A leucine at the very end of the target chain lay beside a patch of strands bearing tyrosines and aliphatic side chains, with acidic residues nearby. This site, on a DUF7668 domain-containing protein from Bacteroidales, was contacted by helices 2 and 3 of an 86-residue minibinder.

Target sequence: MASIEEYKKRIQEFIYCLVRKDYQAVNNLMLANSVPIQDIRRVIEEYGCTIIPLPVKAFDLALSYQISDKQVDIYIPLWSEEEGQSDLTLSLSCFKNENKIKINDLEVL

Starting binder sequence: SGETEALLAEQEAELEGGLARARELGSDQEVKDFVEFAQDKFNRLAKKARAGKLTLSQIRESFAKLMKIVEKFIARLIERIRRAQQ

This is the structural model for those sequences.
């Protein structure tokens, strides 16, 4: 959808930093009201996979909602070396005029 | 196993009840996309459960998380209707 296109690059950058385990960069991309980065790390570790950069097709599996004129909420699956599409689903919010993203949740779905 | 299949059947019925409620509140592409998303998540859960990769507790926990997302979506549709009535 047009709304998610605007945010694809920042989502891809967030995931790329996560793949590299550059947690300072990950944290710098996150709004302060996000879930703590330690929770994100724990969920991935407990799941037991090697996260990879999002393939282009990952956004075809994403679900996006225009919450308001200024906010889009997005669910998008993470991808792994072991499985391709993982069962880890990232919930995030993107805001117009804001470069950081709010990470709401990372869950095994 | 028999227990796994019984649990999945209960969960599928609960999910379909929630999705039926969502369809009553909207028939647009946003609702259709959500329904497909939720059904896909359940199908993936069921596939892992049938493969013996999850305990019954893990199946219940994952489904509870899915239903929270369904409940949030329904709440969003209710709010959308409420705003349209103003």
């Amino acid at each position: 959808m047009a709304s998610i296109e605007e945010y694809k690059k920042r989502i891809q950058e967030f995931i790329y930093c996560l793949v590299r385990k550059d947690y300072q960069a990950v944290n710098n991309l996150m709004l302060a009201n996000s879930v703590p980065i330690q929770d994100i790390r724990r969920v991935i570790e407990e799941y037991g996979c090697t996260i990879i950069p999002l393939p282009v097709k990952a956004f075809d599996l994403a679900l996006s909602y225009q919450i308001s004129d200024k906010q889009v909420d997005i669910y998008i699956p993470l991808w792994s070396e072991e499985e391709g599409q993982s069962d880890l689903t990232l919930s995030l919010s993107c805001f117009k005029n804001e470069n950081k993203i709010k990470i709401n949740d990372l869950e095994v779905l | 196993s028999g227990e796994t299949e019984a649990l999945l059947a209960e969960q599928e019925a609960e999910l379909e009840g929630g999705l039926a409620r969502a369809r009553e509140l909207g028939s647009d592409q946003e609702v259709k996309d959500f329904v497909e998303f939720a059904q896909d998540k359940f199908n993936r859960l069921a596939k892992k459960a049938r493969a013996g990769k999850l305990t019954l507790s893990q199946i219940r926990e994952s489904f509870a998380k899915l239903m929270k997302i369904v409940e949030k979506f329904i709440a969003r549709l209710i709010e959308r209707i409420r705003r349209a009535q103003q």

All structures and binding effects described here were predicted by computation, and none was measured in a laboratory. Each candidate was made from, and compared with, the baseline, meaning the best design up to that point. Edited residues always belong to the binder.

The first candidate, Arg44Asn, replaced a helix 2 arginine that formed a salt bridge with target Asp87, lay against target Gln85 and hydrogen-bonded to the backbone of Gln85 and Ser86. Computed binding went down. The asparagine made no lasting contact, probably because it lacked both the reach and the charge to engage this loop.

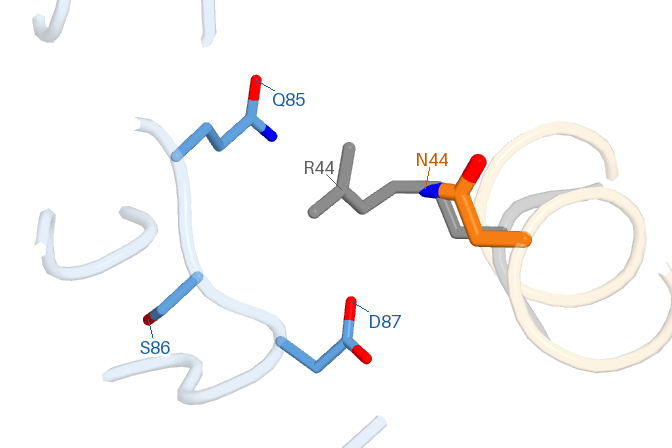
Arg44Asn, with the old side chain in gray, the new one in orange and target Gln85, Ser86 and Asp87 in blue. Each close-up shows one of several predicted models, with close polar atoms joined by dashes; a bond that most other predictions lack is treated as absent in the text.

Phe34Val changed a helix 2 residue that rested on target Leu63. Computed binding went up, and this candidate became the baseline. Valine kept the Leu63 contact, binder Asp40 gained a hydrogen bond to target Gln85 and binder Lys65 reached target Leu109, while binder Glu30 left target Tyr65. The smaller side chain may have let the helices settle differently.

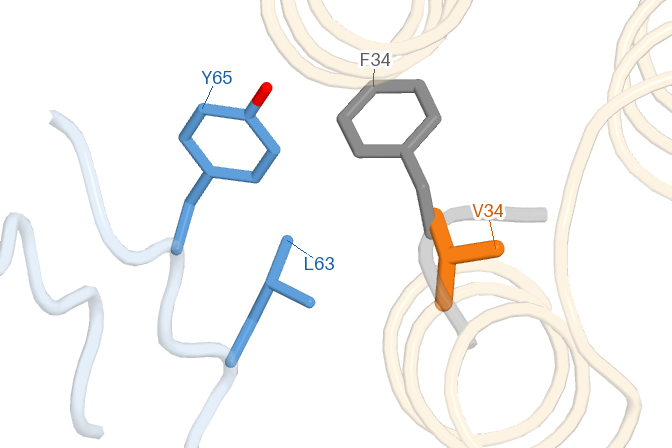
Phe34Val beside target Leu63 and Tyr65.

In helix 3, Lys65Asn replaced a lysine that touched target Leu109 and formed a salt bridge with target Glu107. The edit raised computed binding and was carried forward. Asparagine hydrogen-bonded to Glu107 and the backbone of target Val108, while binder Lys68 took over the salt bridge. Binder Phe37 and Ser62 now met Leu109, suggesting a closer fit around the target's terminus.

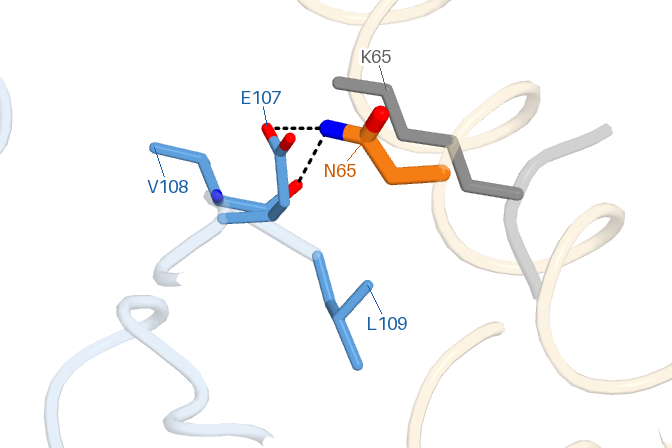
Lys65Asn with target Glu107, Val108 and Leu109.

Asp33Leu altered a helix 2 residue that only grazed target Met1 and Leu63. Computed binding fell. Leucine merely brushed Leu63, so it may have added exposed hydrophobic surface without useful packing.

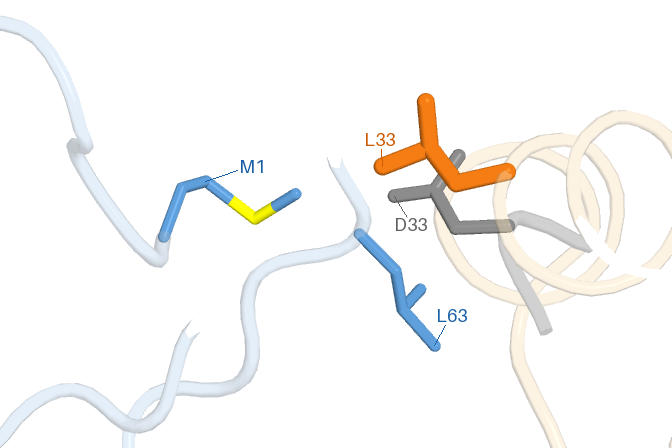
Asp33Leu near target Met1 and Leu63.

Lys41Arg/Ile69Lys changed both helices: Lys41 had rested on target Leu109, and Ile69 on target Tyr75 and Leu109. Together the edits lowered computed binding. Arg41 added a hydrogen bond to the target Ser86 backbone, and Lys69 bonded to target Ser91 and paired with target Asp105 and Glu107. However, binder Ser62 lost its Leu109 contact and binder Asn65 its hydrogen bond to Glu107. The new polar contacts may not have repaid the cost of placing a charge against nonpolar surface, although neither edit was tested alone.

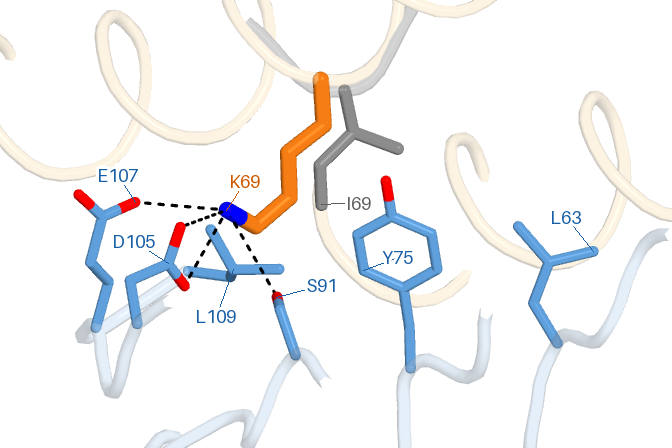
Ile69Lys among target Leu63, Tyr75, Ser91, Asp105, Glu107 and Leu109.

Lys68Ile/Ile69Val replaced the lysine paired with target Glu107 and shortened the isoleucine lying on target Tyr75 and Leu109. Computed binding declined. Ile68 found no stable partner, and Val69 retained only Tyr75. The missing salt bridge, the thinner packing or both could have been responsible.

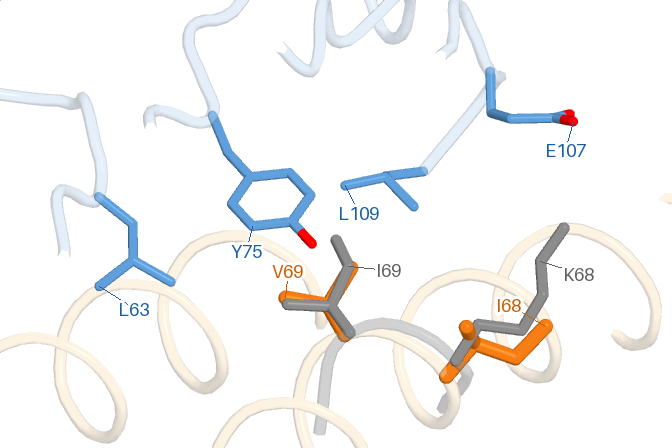
Lys68Ile/Ile69Val with target Leu63, Tyr75, Glu107 and Leu109.

Asn65His exchanged the amide that hydrogen-bonded to target Glu107 and the target Val108 backbone for a ring. The result was lower computed binding. Histidine kept the backbone bond but only leaned on Glu107, and binder Ser62 and Lys68 lost their contacts. The ring probably fitted here less well than the compact amide.

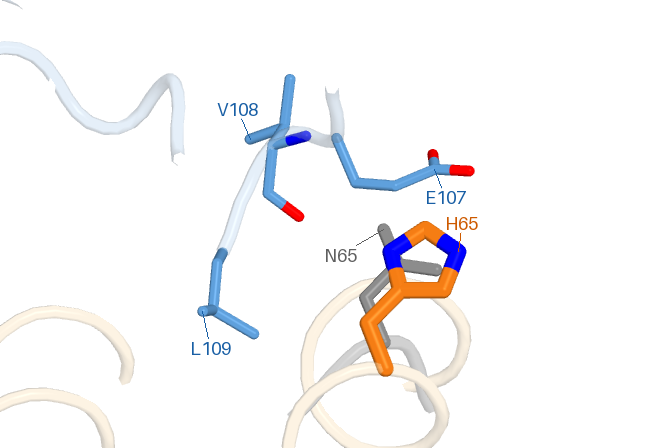
Asn65His beside target Glu107, Val108 and Leu109.

Lys68Tyr changed only the lysine that formed the salt bridge with target Glu107. Computed binding went down. Tyrosine held no persistent contact and the other interactions were unchanged, which suggested that the charge pair itself was useful.

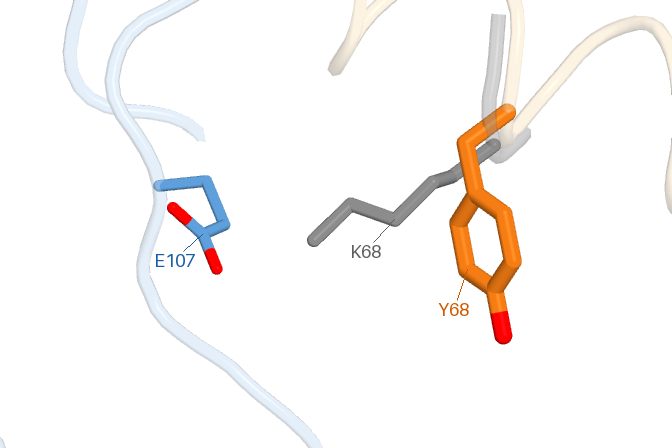
Lys68Tyr and target Glu107.

Arg44Glu reversed the charge of the residue engaging target Gln85 and Asp87. This reduced computed binding. Glutamate did not engage the loop, plausibly because Asp87 repelled it, and binder Phe37 lost contact with target Tyr75.

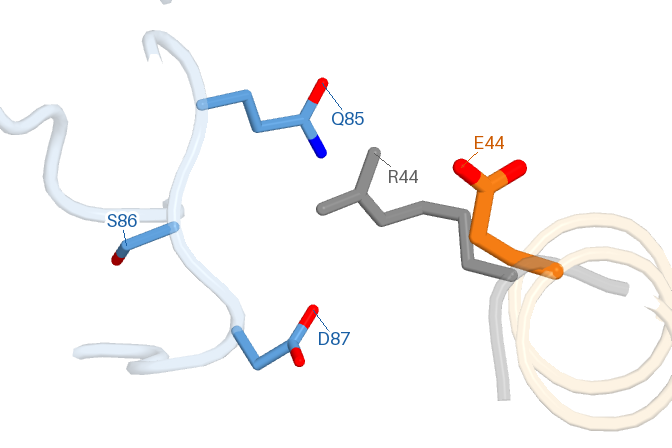
Arg44Glu near target Gln85, Ser86 and Asp87.

Ile69Val/Phe73Arg altered two hydrophobic residues of helix 3, the first touching target Tyr75 and Leu109 and the second target Tyr65. Computed binding dropped sharply. The binder could not be placed reliably, so no new contacts could be assigned. Because Val69 had appeared earlier with a milder loss, replacing the aromatic ring with a charge was the likelier cause, though that edit was not isolated.

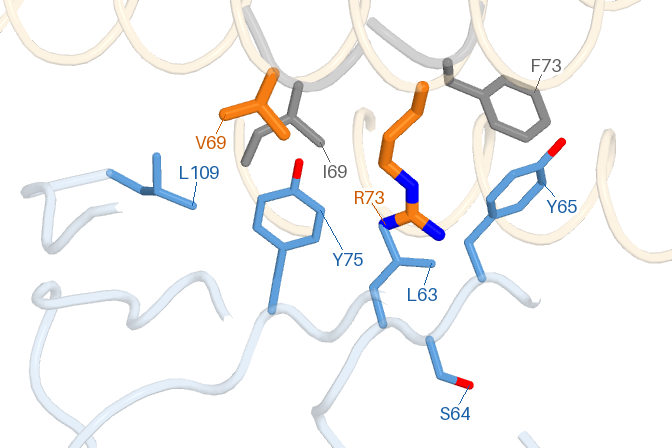
Ile69Val/Phe73Arg laid onto the earlier design's pose, with target Leu63, Ser64, Tyr65, Tyr75 and Leu109.

Arg44Asp/Arg76Trp replaced the arginine at target Gln85 and Asp87, along with a helix 3 arginine that lay on target Tyr65 and Ile67 and paired with target Asp73. Computed binding decreased. Asp44 had no lasting contact, while Trp76 kept Tyr65 and Ile67 and binder Lys72 picked up Asp73. Given the earlier losses at position 44, the aspartate could explain the result, leaving the tryptophan's effect unknown.

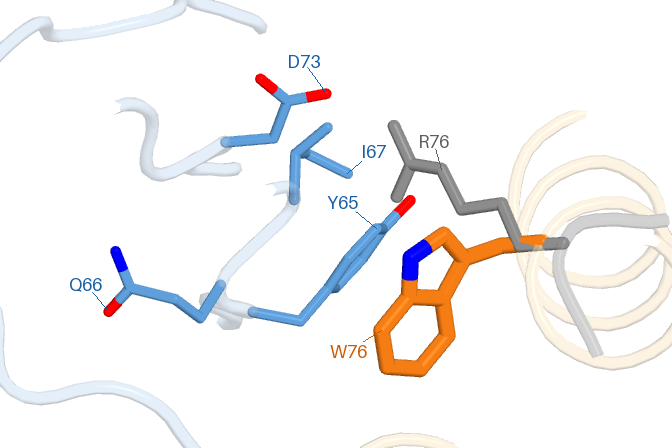
Arg76Trp with target Tyr65, Gln66, Ile67 and Asp73.

Ser62Leu enlarged a small helix 3 residue that touched target Leu109. A large fall in computed binding followed. Leucine contacted both target Val108 and Leu109, and no interaction was lost, so the contacts did not explain the fall. Crowding at the target's terminus was one possibility.

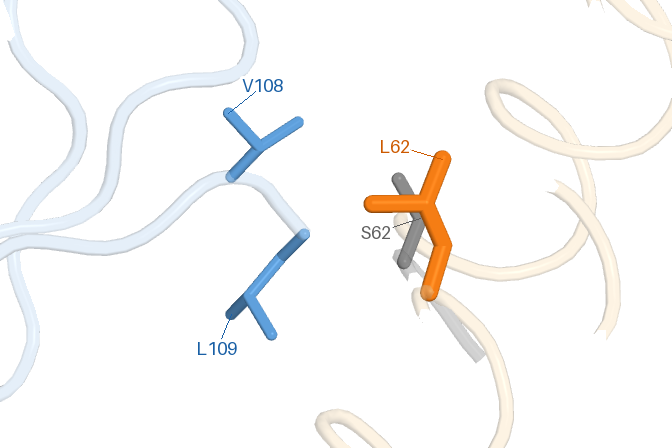
Ser62Leu beside target Val108 and Leu109.

Leu66Asp put a charge in place of a helix 3 leucine that scarcely reached target Leu109. Computed binding went down steeply, and no reliable bound arrangement emerged. With so little direct contact, the leucine more likely supported the binder's own fold, which a buried aspartate would disturb.

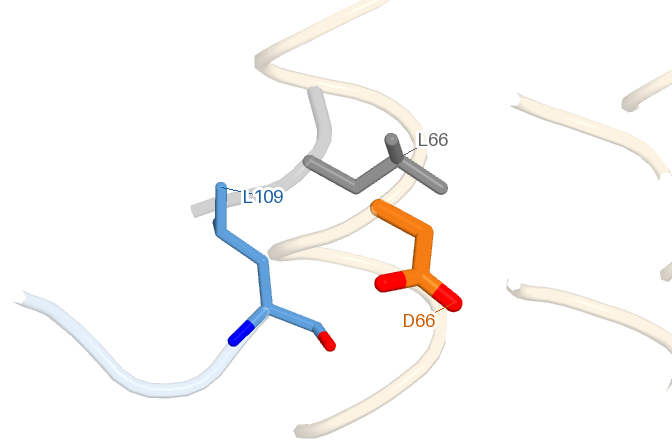
Leu66Asp and target Leu109.

Val34Leu/Arg44Leu changed the valine on target Leu63 and the arginine at target Gln85 and Asp87. The pair lowered computed binding. Leu34 only skimmed Leu63, and Leu44 only skimmed Gln85. Loss of the arginine's polar contacts probably contributed, but the effect of the larger residue at position 34 could not be separated.

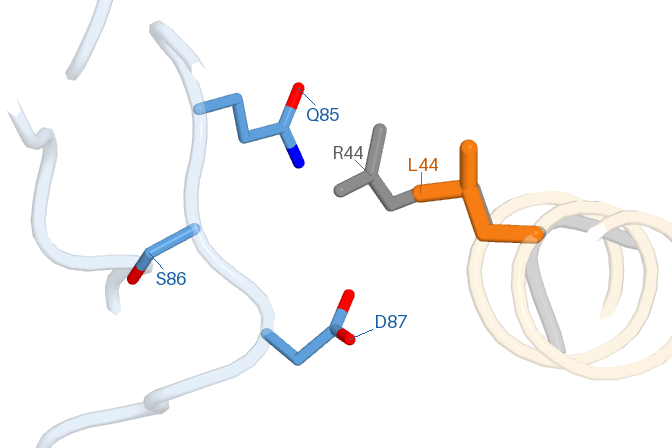
Arg44Leu with target Gln85, Ser86 and Asp87.

Glu30Ala/Arg76Phe replaced a helix 2 glutamate that no longer had a stable partner, and the arginine touching target Tyr65, Ile67 and Asp73. Computed binding went up by a large margin, and both edits entered the baseline. Phe76 lay on Tyr65 and Ile67, while Ala30 just brushed Tyr65. Binder Val34 also reached Tyr65, and binder Lys72 took over the Asp73 salt bridge. Nonpolar surroundings probably suited the tyrosine better than two charged side chains, although neither edit could be credited alone.

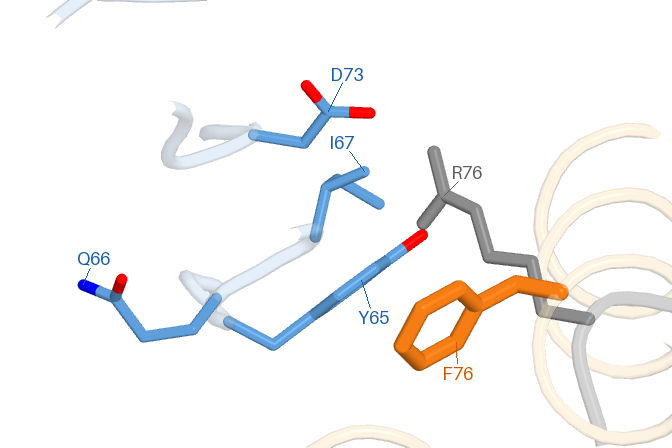
Arg76Phe with target Tyr65, Gln66, Ile67 and Asp73.

Val34Ala/Phe37Trp shrank the valine on target Leu63 and Tyr65 and enlarged the helix 2 ring on target Leu63, Tyr75 and Leu109. Computed binding was essentially unchanged, and the baseline was retained. Trp37 kept the ring's contacts and hydrogen-bonded to the target Leu61 backbone, but Ala34 lost Tyr65 and binder Lys72 lost its salt bridge. Gains and losses may have cancelled.

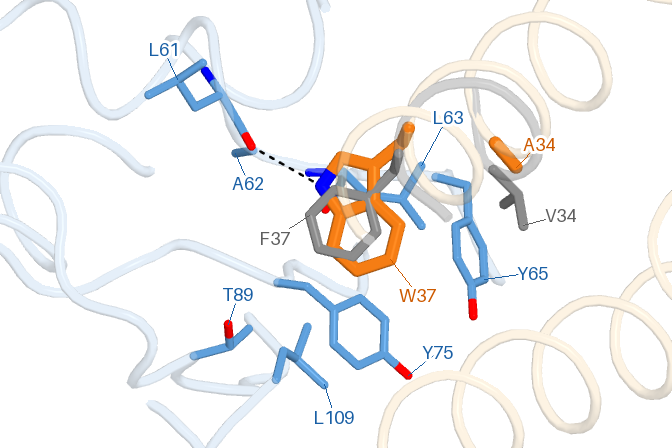
Val34Ala/Phe37Trp among target Leu61, Ala62, Leu63, Tyr65, Tyr75, Thr89 and Leu109.

Ser62Val placed a branched side chain where serine touched target Leu109. Computed binding stayed about level, and the edit was not kept. Valine met target Val108 and Leu109, as leucine had, suggesting that size or shape mattered more here than polarity.

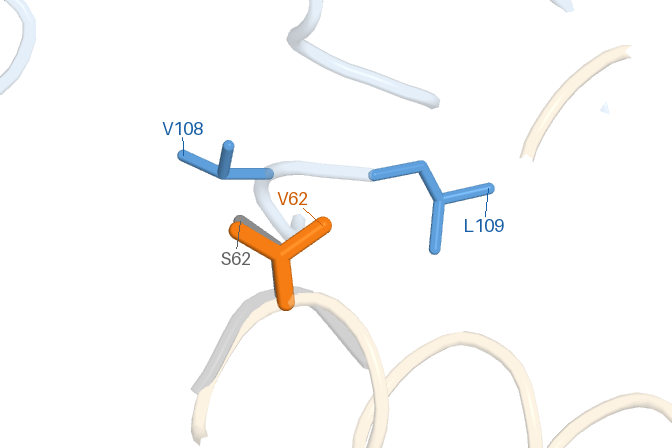
Ser62Val beside target Val108 and Leu109.

Leu66Pro replaced the leucine at the fringe of target Leu109. Computed binding fell markedly. Proline still grazed Leu109, but despite some new contacts nearby, binder Val34, Phe37 and Lys48 lost their packing against target Tyr65, Leu109 and Asp87, respectively. Such scattered changes were consistent with proline distorting helix 3.

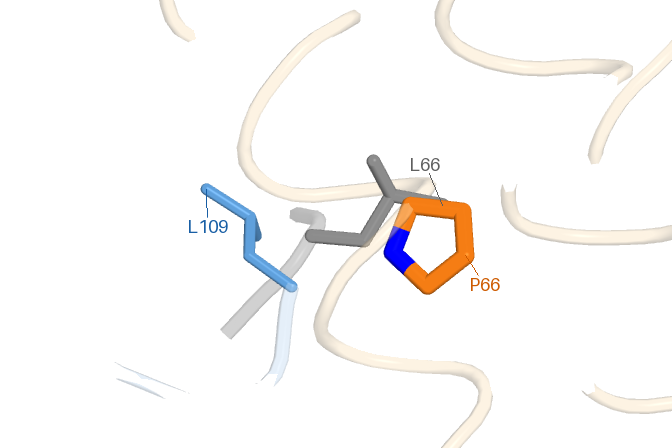
Leu66Pro and target Leu109.

The best design overall carried Glu30Ala/Phe34Val/Lys65Asn/Arg76Phe. Its computed binding was far above that of the start, and its interface was predicted with confidence.

Final binder sequence: SGETEALLAEQEAELEGGLARARELGSDQAVKDVVEFAQDKFNRLAKKARAGKLTLSQIRESFANLMKIVEKFIAFLIERIRRAQQ

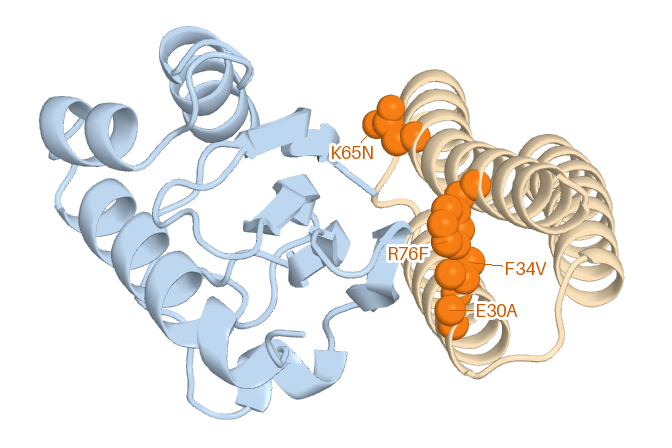
The final complex, with the target in pale blue, the binder in pale orange and the side chains that differ from the start as orange spheres.

Taken together, the predictions favored nonpolar cover for target Leu63, Tyr65, Ile67, Tyr75 and Leu109. The binder supplied it through a compact valine at 34, an isoleucine at 69 and aromatic rings at 37, 73 and 76, the last introduced together with alanine at 30. Around that patch, the favored design paired binder Arg44 and Lys48 with target Asp87, binder Lys68 with target Glu107, and binder Lys72 with target Asp73. Near the target's terminus, the predictions preferred a short amide at binder position 65, bonded to the target Val108 backbone, and a small residue such as serine or valine at 62.

The changes to avoid, on these predictions, were replacing binder Arg44 or Lys68, putting leucine at 33 or 62, and exchanging binder Leu66 for aspartate or proline, even though it hardly met the target. Positive charges at binder positions 69 and 73 also appeared unfavorable, although that evidence came only from paired edits.